Reshaping a nanobody against a RelE/ParE family toxin

The surface this nanobody covers combines an exposed strand near the start of the target chain with the two helices that follow it, offering backbone hydrogen bonds, greasy patches and a few charges. The target is a Planomonospora toxin of the type II toxin-antitoxin RelE/ParE family.

Target sequence: MARYTVFLDHEAALAASAMPDRVLKEIVSVLGTLAEDPYPGSDMLDPEGPQTERLVVGESVVMTLVINESAHEINVLGVIWTG

Starting nanobody: QVQLVESGGGSVQAGGSLRLSCAASGNTRIILTMGWFRQAPGKEREGVAALIRLLGSTYYADSVKGRFTVSLDNAKNTVYLQMNSLKPEDTALYYCAAARAFSSTRWYLPSFYNYWGQGTQVTVSA

Co-folded model of the target and the binder:
Amino acid sequence: MARYTVFLDHEAALAASAMPDRVLKEIVSVLGTLAEDPYPGSDMLDPEGPQTERLVVGESVVMTLVINESAHEINVLGVIWTG
Amino acid sequence: QVQLVESGGGSVQAGGSLRLSCAASGNTRIILTMGWFRQAPGKEREGVAALIRLLGSTYYADSVKGRFTVSLDNAKNTVYLQMNSLKPEDTALYYCAAARAFSSTRWYLPSFYNYWGQGTQVTVSA
């Protein structure tokens, strides 16, 4: 059962909406997996920084996330298409 | 800017069926969740069903499980609510809603949604 609510920040949503369908599908599929447990499928954004700031490296995208543990929220702050 | 337009409401006798449609236009690619709500006179707006785009996950209020089915036609950016075995207590104004988010725990909350249609009336007579 999914534990987290996933939000796309306004700028991240606009960026994602401009990407090819296959890239958008990858983004949503990866986010669906992260909604169940965001830690195994991501890396710390900065090894010296907070655990709740995550980097996700996919096949076609790189995403940055911030996790609010008390609210069980994942906020997608950035999405970059690498292709 | 996302616009939502509902259609398919009407009057039907108990036990009957109706199919509601909600056509989305504008920047629909930012939409991750499409949901259906309803509001009877004197009551709060309540979540009925929701669907997460591209993942296909669906959620239903207990009062409609087994009777209502939400589905999506991606090519037309149109979400449907098939309502079978209708009861008088299903009488309400039905709204389509859309969100830039998805959640298994908040899909039924009106505050979760960013965009709303104007509603279509469903009346079920005994």
């Amino acid at each position: 059962m999914a534990r987290y609510t996933v939000f796309l920040d306004h700028e991240a949503a606009l960026a994602a909406s401009a990407m090819p369908d296959r890239v958008l599908k990858e983004i949503v599929s990866v986010l669906g997996t992260l909604a169940e447990d965001p830690y195994p499928g991501s890396d710390m954004l900065d090894p010296e920084g907070p655990q709740t700031e995550r980097l996700v490296v996919g096949e076609s995208v790189v995403m940055t996330l911030v996790i609010n543990e008390s609210a069980h929220e994942i906020n997608v702050l950035g999405v970059i298409w690498t292709g | 800017q996302v616009q939502l337009v509902e259609s398919g409401g009407g009057s039907v006798q108990a036990g009957g069926s109706l199919r509601l449609s909600c056509a989305a236009s504008g920047n629909t690619r930012i939409i991750l969740t499409m949901g259906w709500f309803r509001q009877a006179p004197g009551k709060e707006r309540e979540g009925v069903a929701a669907l997460i785009r591209l993942l296909g996950s669906t959620y239903y209020a207990d009062s409609v499980k087994g009777r209502f089915t939400v589905s999506l036609d991606n090519a037309k950016n149109t979400v449907y609510l098939q309502m079978n075995s209708l009861k008088p207590e299903d009488t309400a104004l039905y709204y389509c809603a859309a969100a830039r988010a998805f959640s298994s725990t908040r899909w039924y909350l009106p505050s979760f949604y960013n965009y709303w249609g104007q509603g279509t009336q469903v009346t079920v007579s005994a």

Every structure and effect described here comes from computation, with nothing measured. Numbering runs sequentially along each chain, without an antibody scheme. Each variant is built on the template, the best design so far, and compared with it.

Problem: Is the effect of swapping the binder's serine 103 and serine 104 to aspartate positive, negative or null?

Solution: Strongly negative, by prediction. In the template's CDR3, Ser103 hydrogen-bonds to target Thr5, and Ser104 to the backbone of target Ala2. The variant cannot be placed reliably, perhaps because adjacent negative charges are costly to bury.

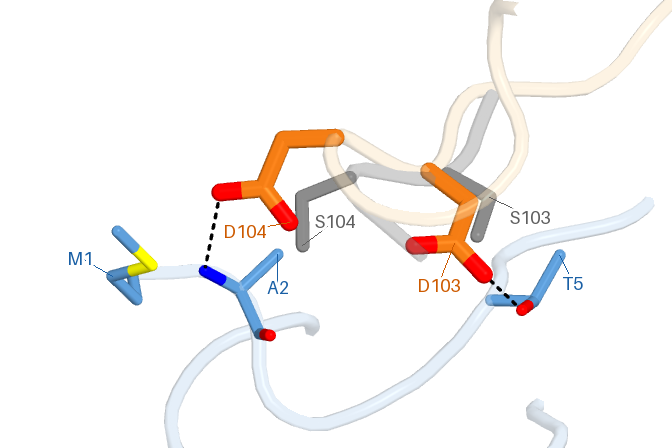
Aspartates 103 and 104 near target Met1, Ala2 and Thr5, with old side chains gray, new ones orange and the target blue. These views use one predicted model apiece and draw its polar contacts as dashes; only those that persist from model to model count as bonds in the text.

Problem: Would arginine 29 to tyrosine, leucine 54 to methionine and phenylalanine 102 to leucine give a firmer hold?

Solution: No, a far weaker one is predicted. In CDR1, Arg29 forms a salt bridge with target Asp21 and hydrogen bonds to the backbone of target Ser17 and Met19. Tyrosine replaces these with packing along the helix. Met54 and Leu102 each touch less of the target, and binder Arg100 loses its backbone bond to target Leu8.

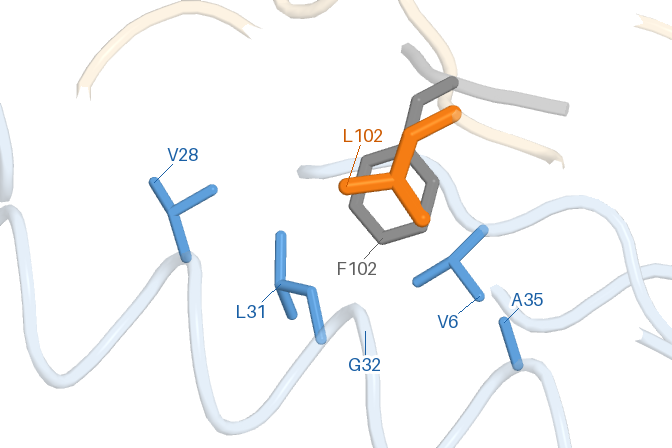
Phenylalanine 102 to leucine, with target Val6, Leu31 and Gly32.

Problem: Which way do leucine 32 to methionine and serine 103 to glutamine shift affinity?

Solution: Sharply downward, in the model. Leu32 normally rests against target Leu8, and Ser103 against target Thr5. No convincing complex emerges; glutamine may be too long for serine's spot.

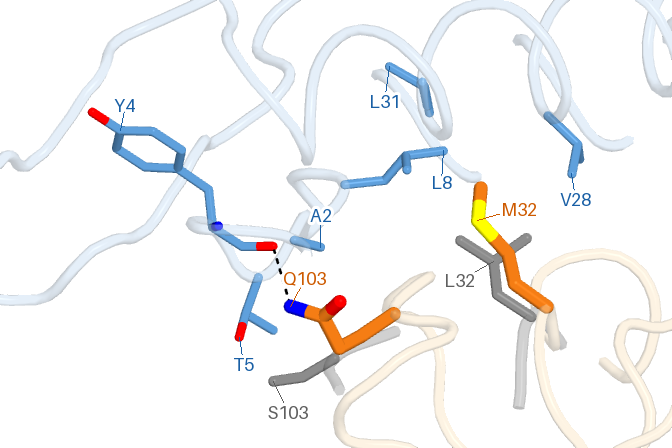
Met32 and Gln103, with target Thr5, Leu8 and Leu31.

Problem: Do leucine 54 to threonine and leucine 55 to aspartate improve on the template?

Solution: No, predicted binding is on par. In CDR2, Thr54 keeps target Val28 but gives up Leu24 and Lys25. Asp55 trades packing on Val28 for a salt bridge with target Arg3, which may offset the loss.

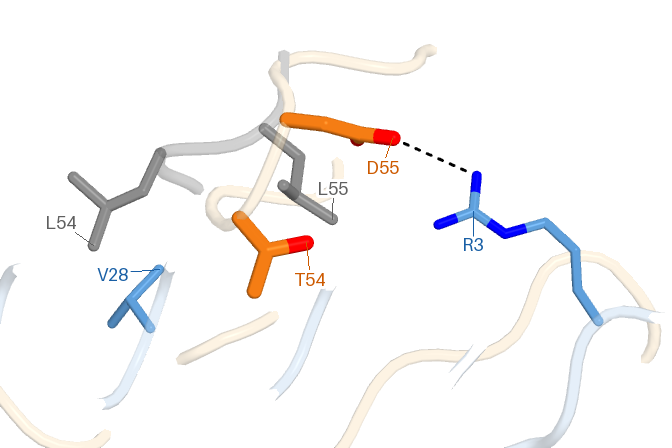
Thr54 and Asp55 with target Arg3 and Val28, the old binder laid onto the new pose.

Problem: What effect do asparagine 27 to glycine, arginine 29 to lysine and serine 104 to glycine have?

Solution: A negative one on predicted affinity. Lys29 preserves the bridge to target Asp21 and the bond to Met19, but not the bond to Ser17, so charge alone may not replace arginine's branched tip. Neither glycine holds a lasting contact, and both may loosen their loops.

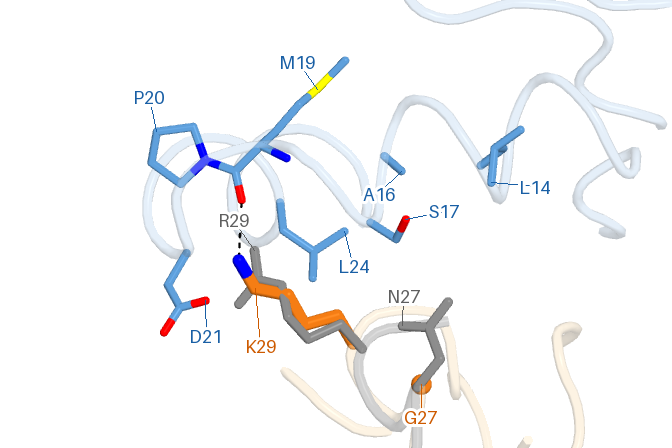
Lys29 and Gly27, with target Ser17, Met19 and Asp21.

Problem: Would methionine 34 to valine, phenylalanine 102 to isoleucine and serine 104 to alanine tighten the grip?

Solution: Yes, the model expects so, and this becomes the template. Ile102 retains the backbone bond to target Val6 and packing on Val6 and Leu31, dropping Gly32. Ala104 loses the bond to target Ala2 and merely grazes Arg3, while position 34 stays off the interface. These contacts do not explain the gain.

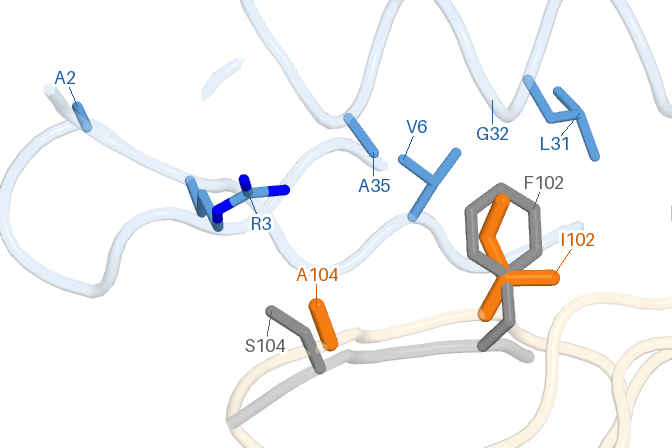
Ile102 and Ala104, with target Arg3, Val6 and Leu31.

Problem: In which direction do leucine 54 to phenylalanine, serine 103 to aspartate and alanine 104 to proline move affinity?

Solution: Steeply down, by prediction. Phe54 still lies on the helix and Asp103 still bonds to target Thr5, but binder Arg100 loses its backbone bond and Ile102 its packing on target Val6. Rigid Pro104, now out of contact, or the new charge may unsettle CDR3.

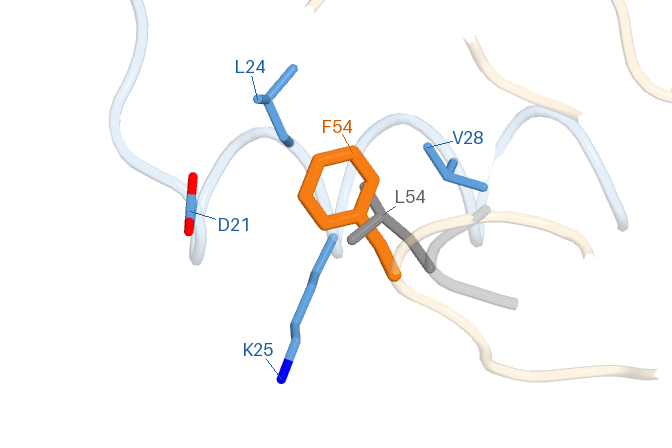
Leucine 54 to phenylalanine, with target Leu24, Lys25 and Val28.

Problem: Is the variant with arginine 100 to leucine and phenylalanine 112 to isoleucine an improvement?

Solution: Yes, a predicted improvement, and both swaps carry forward. Leu100 keeps the backbone bond to target Leu8, which needs no particular side chain, and adds packing on His10. Ile112 stays on target Phe7 but leaves Thr5. An uncharged residue at 100 may better suit this greasy patch, though neither swap is tested alone.

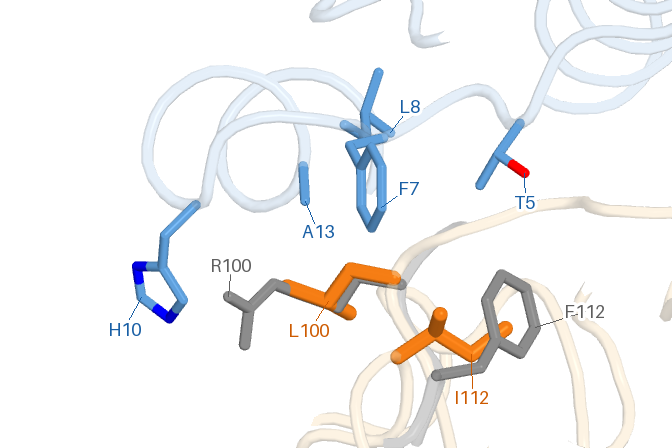
Leu100 and Ile112, with target Phe7, Leu8 and His10.

Problem: Are arginine 29 to asparagine, leucine 54 to valine and alanine 101 to tyrosine positive, negative or null together?

Solution: Very negative, as computed, with no dependable binding pose. Asparagine lacks the charge and reach that Arg29 brings to target Asp21, and tyrosine may crowd the place where Ala101 meets target Phe7.

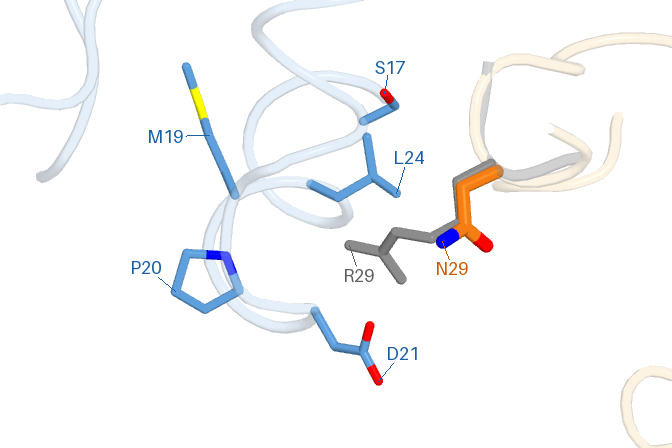
Arginine 29 to asparagine, laid onto the earlier pose, with target Ser17, Met19 and Asp21.

Problem: Would the binder hold more firmly with arginine 53 to phenylalanine and arginine 106 to methionine?

Solution: No, less firmly, the model suggests. Position 53 only brushes target Val28 either way. The likelier cause is Met106, which forfeits arginine's salt bridge with target Glu73 and its hydrogen bond to the backbone of Ala71.

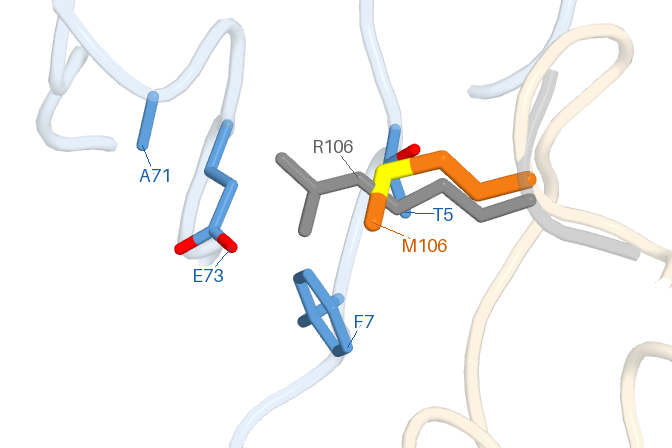
Arginine 106 to methionine, with target Thr5, Ala71 and Glu73.

Problem: Where do leucine 54 to phenylalanine and alanine 104 to tyrosine take affinity?

Solution: Neither up nor down, by prediction. Phe54 covers the same target residues as leucine. Tyr104 adds contacts with target Gly32, Ala35 and Glu36, to no evident benefit. Phenylalanine's tolerance here hints that the earlier Phe54 variant suffers from its CDR3 swaps.

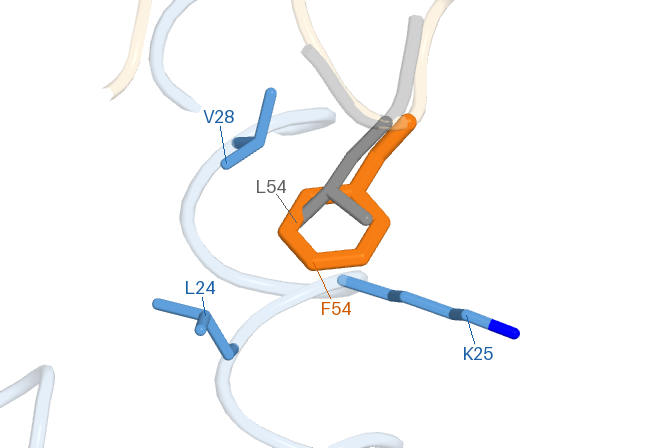
Leucine 54 to phenylalanine, beside target Leu24, Lys25 and Val28.

Problem: Do arginine 29 to glutamine, serine 103 to phenylalanine and arginine 106 to serine beat the template?

Solution: No, they are a large predicted step backward, and the pose is uncertain. The charges that pair with target Asp21 and Glu73 are both gone, and a bulky ring replaces the hydroxyl that bonds to target Thr5.

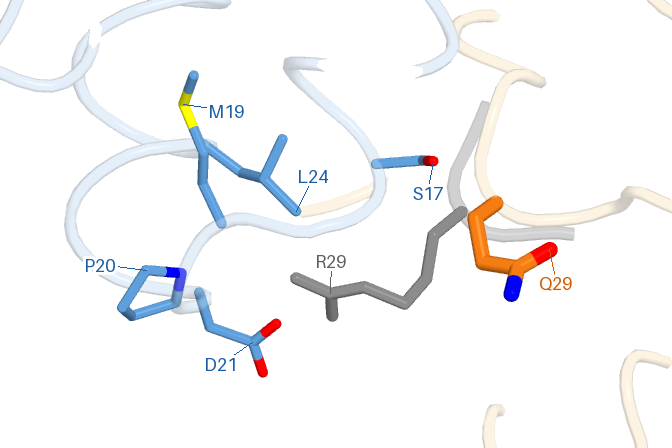
Arginine 29 to glutamine, with target Ser17, Met19 and Asp21.

Problem: What is the effect of leucine 32 to tyrosine, isoleucine 102 to threonine and isoleucine 112 to threonine?

Solution: Heavily negative in the model, which finds no trustworthy complex. The original side chains cover target Leu8, Leu31 and Phe7. Each replacement brings a hydroxyl, probably a poor match for that nonpolar surface.

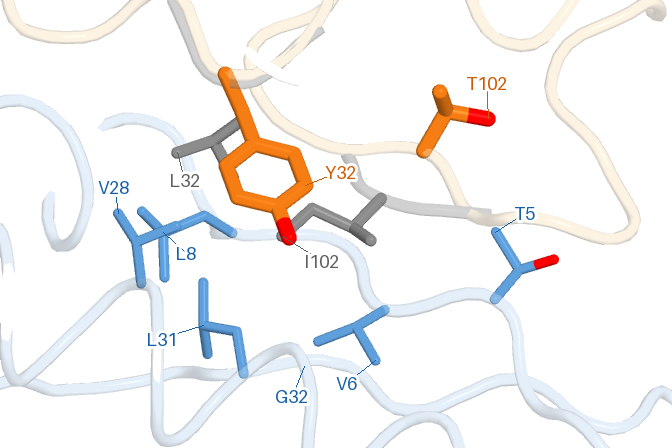
Tyr32 and Thr102, laid onto the earlier pose, with target Val6, Leu8 and Leu31.

Problem: Would leucine 55 to tyrosine, isoleucine 102 to valine and serine 103 to aspartate strengthen the hold?

Solution: No, it is predicted to be much weaker, with no reliable placement. Tyrosine adds bulk by target Val28, and valine offers less to Leu31. Asp103 is the recurring suspect, since every variant carrying it fares badly.

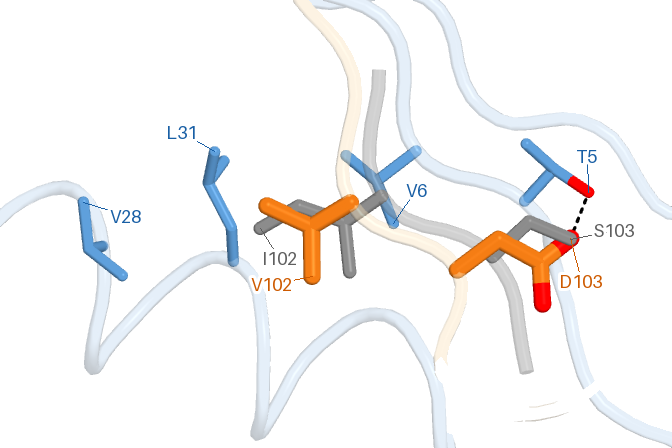
Val102 and Asp103, with target Thr5, Val6 and Leu31.

Problem: Which way does affinity go with leucine 54 to glutamate, alanine 104 to serine and proline 110 to threonine?

Solution: Neither way; predicted affinity is about unchanged. Glu54 leaves target Leu24 but still touches Lys25 and Val28. Ser104 only skims target Ala2, and position 110 remains out of contact. These positions appear forgiving.

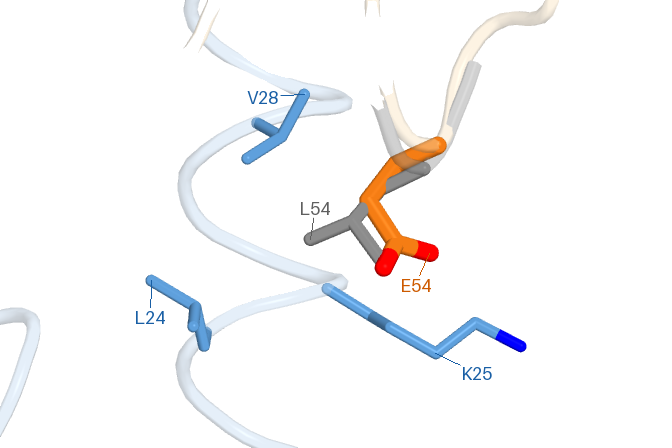
Leucine 54 to glutamate, with target Leu24, Lys25 and Val28.

Problem: Are leucine 32 to methionine, arginine 53 to serine and arginine 106 to valine an advance?

Solution: No, a major setback is predicted. Met32 keeps target Leu8 but shifts from Leu31 to Val28, and Ser53 loses a faint contact. Val106 touches only target Thr5, so the missing bridge to Glu73 probably contributes again.

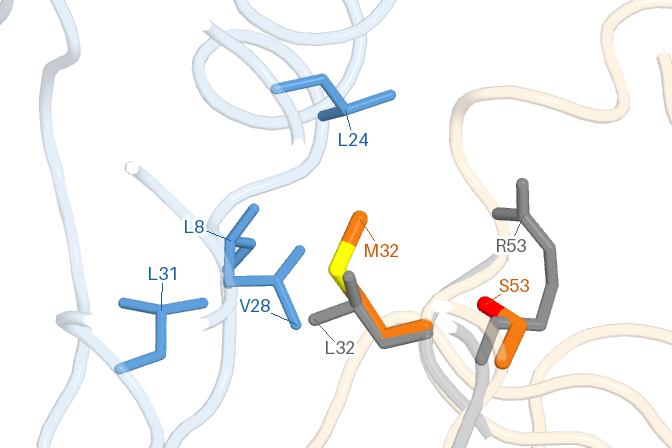
Met32 and Ser53, with target Leu8, Val28 and Leu31.

Problem: Is the effect of isoleucine 30 to alanine, isoleucine 52 to valine and leucine 54 to glycine positive, negative or null?

Solution: Positive, by prediction, and all three swaps stay. Ala30 still meets target Ala13, Val52 is off the interface, and Gly54 sheds nearly all of leucine's packing. Binder Leu100 moves from target His10 to Ala13. Smaller side chains may let the loops settle, but the contacts leave the cause unclear.

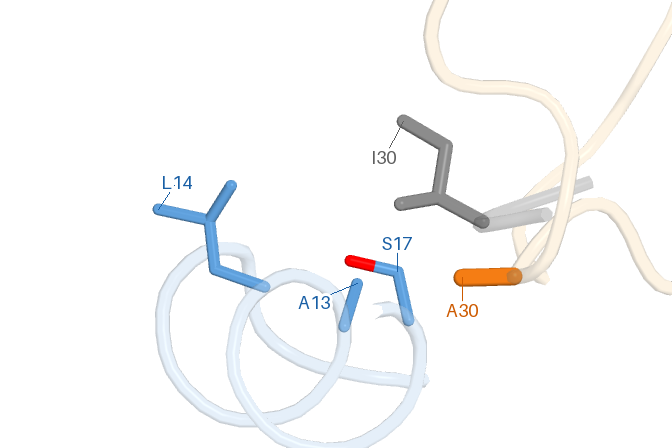
Isoleucine 30 to alanine, with target Ala13, Leu14 and Ser17.

That variant is the best overall, with a confidently modelled interface and far better predicted binding than the start. It carries Ala30, Val34, Val52, Gly54, Leu100, Ile102, Ala104 and Ile112.

Final sequence: QVQLVESGGGSVQAGGSLRLSCAASGNTRAILTVGWFRQAPGKEREGVAALVRGLGSTYYADSVKGRFTVSLDNAKNTVYLQMNSLKPEDTALYYCAAALAISATRWYLPSIYNYWGQGTQVTVSA

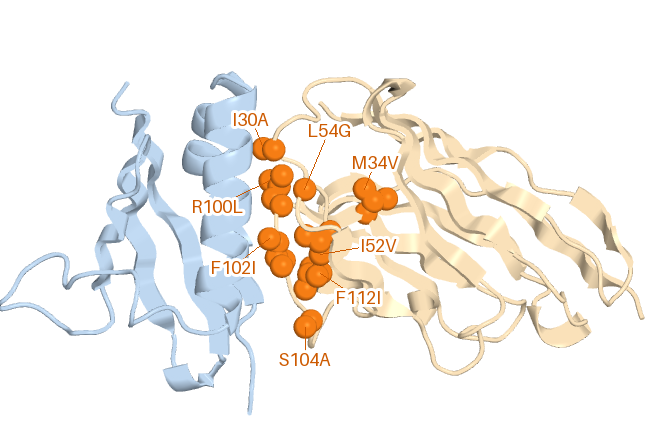
The final complex, with the target pale blue, the binder pale orange and changed side chains as orange spheres.

The predictions favor a binder whose CDR3 pairs with the target's strand, through backbone bonds from positions 100 and 102 to target Leu8 and Val6. They favor aliphatic side chains at binder positions 32, 100, 102 and 112, plus a small Ala101, over target Phe7, Leu8, Ala13 and Leu31. Three polar anchors on the binder complete the fit: Arg29 for target Asp21 and nearby backbone, Ser103 for Thr5, and Arg106 for Glu73.

Binder positions 54 and 104 accept varied side chains, and extra bulk there brings no predicted gain. The predictions argue against removing either anchoring arginine, putting charge or bulk at 103, or making the greasy center polar. Because swaps always come in groups, each single-position preference remains an inference.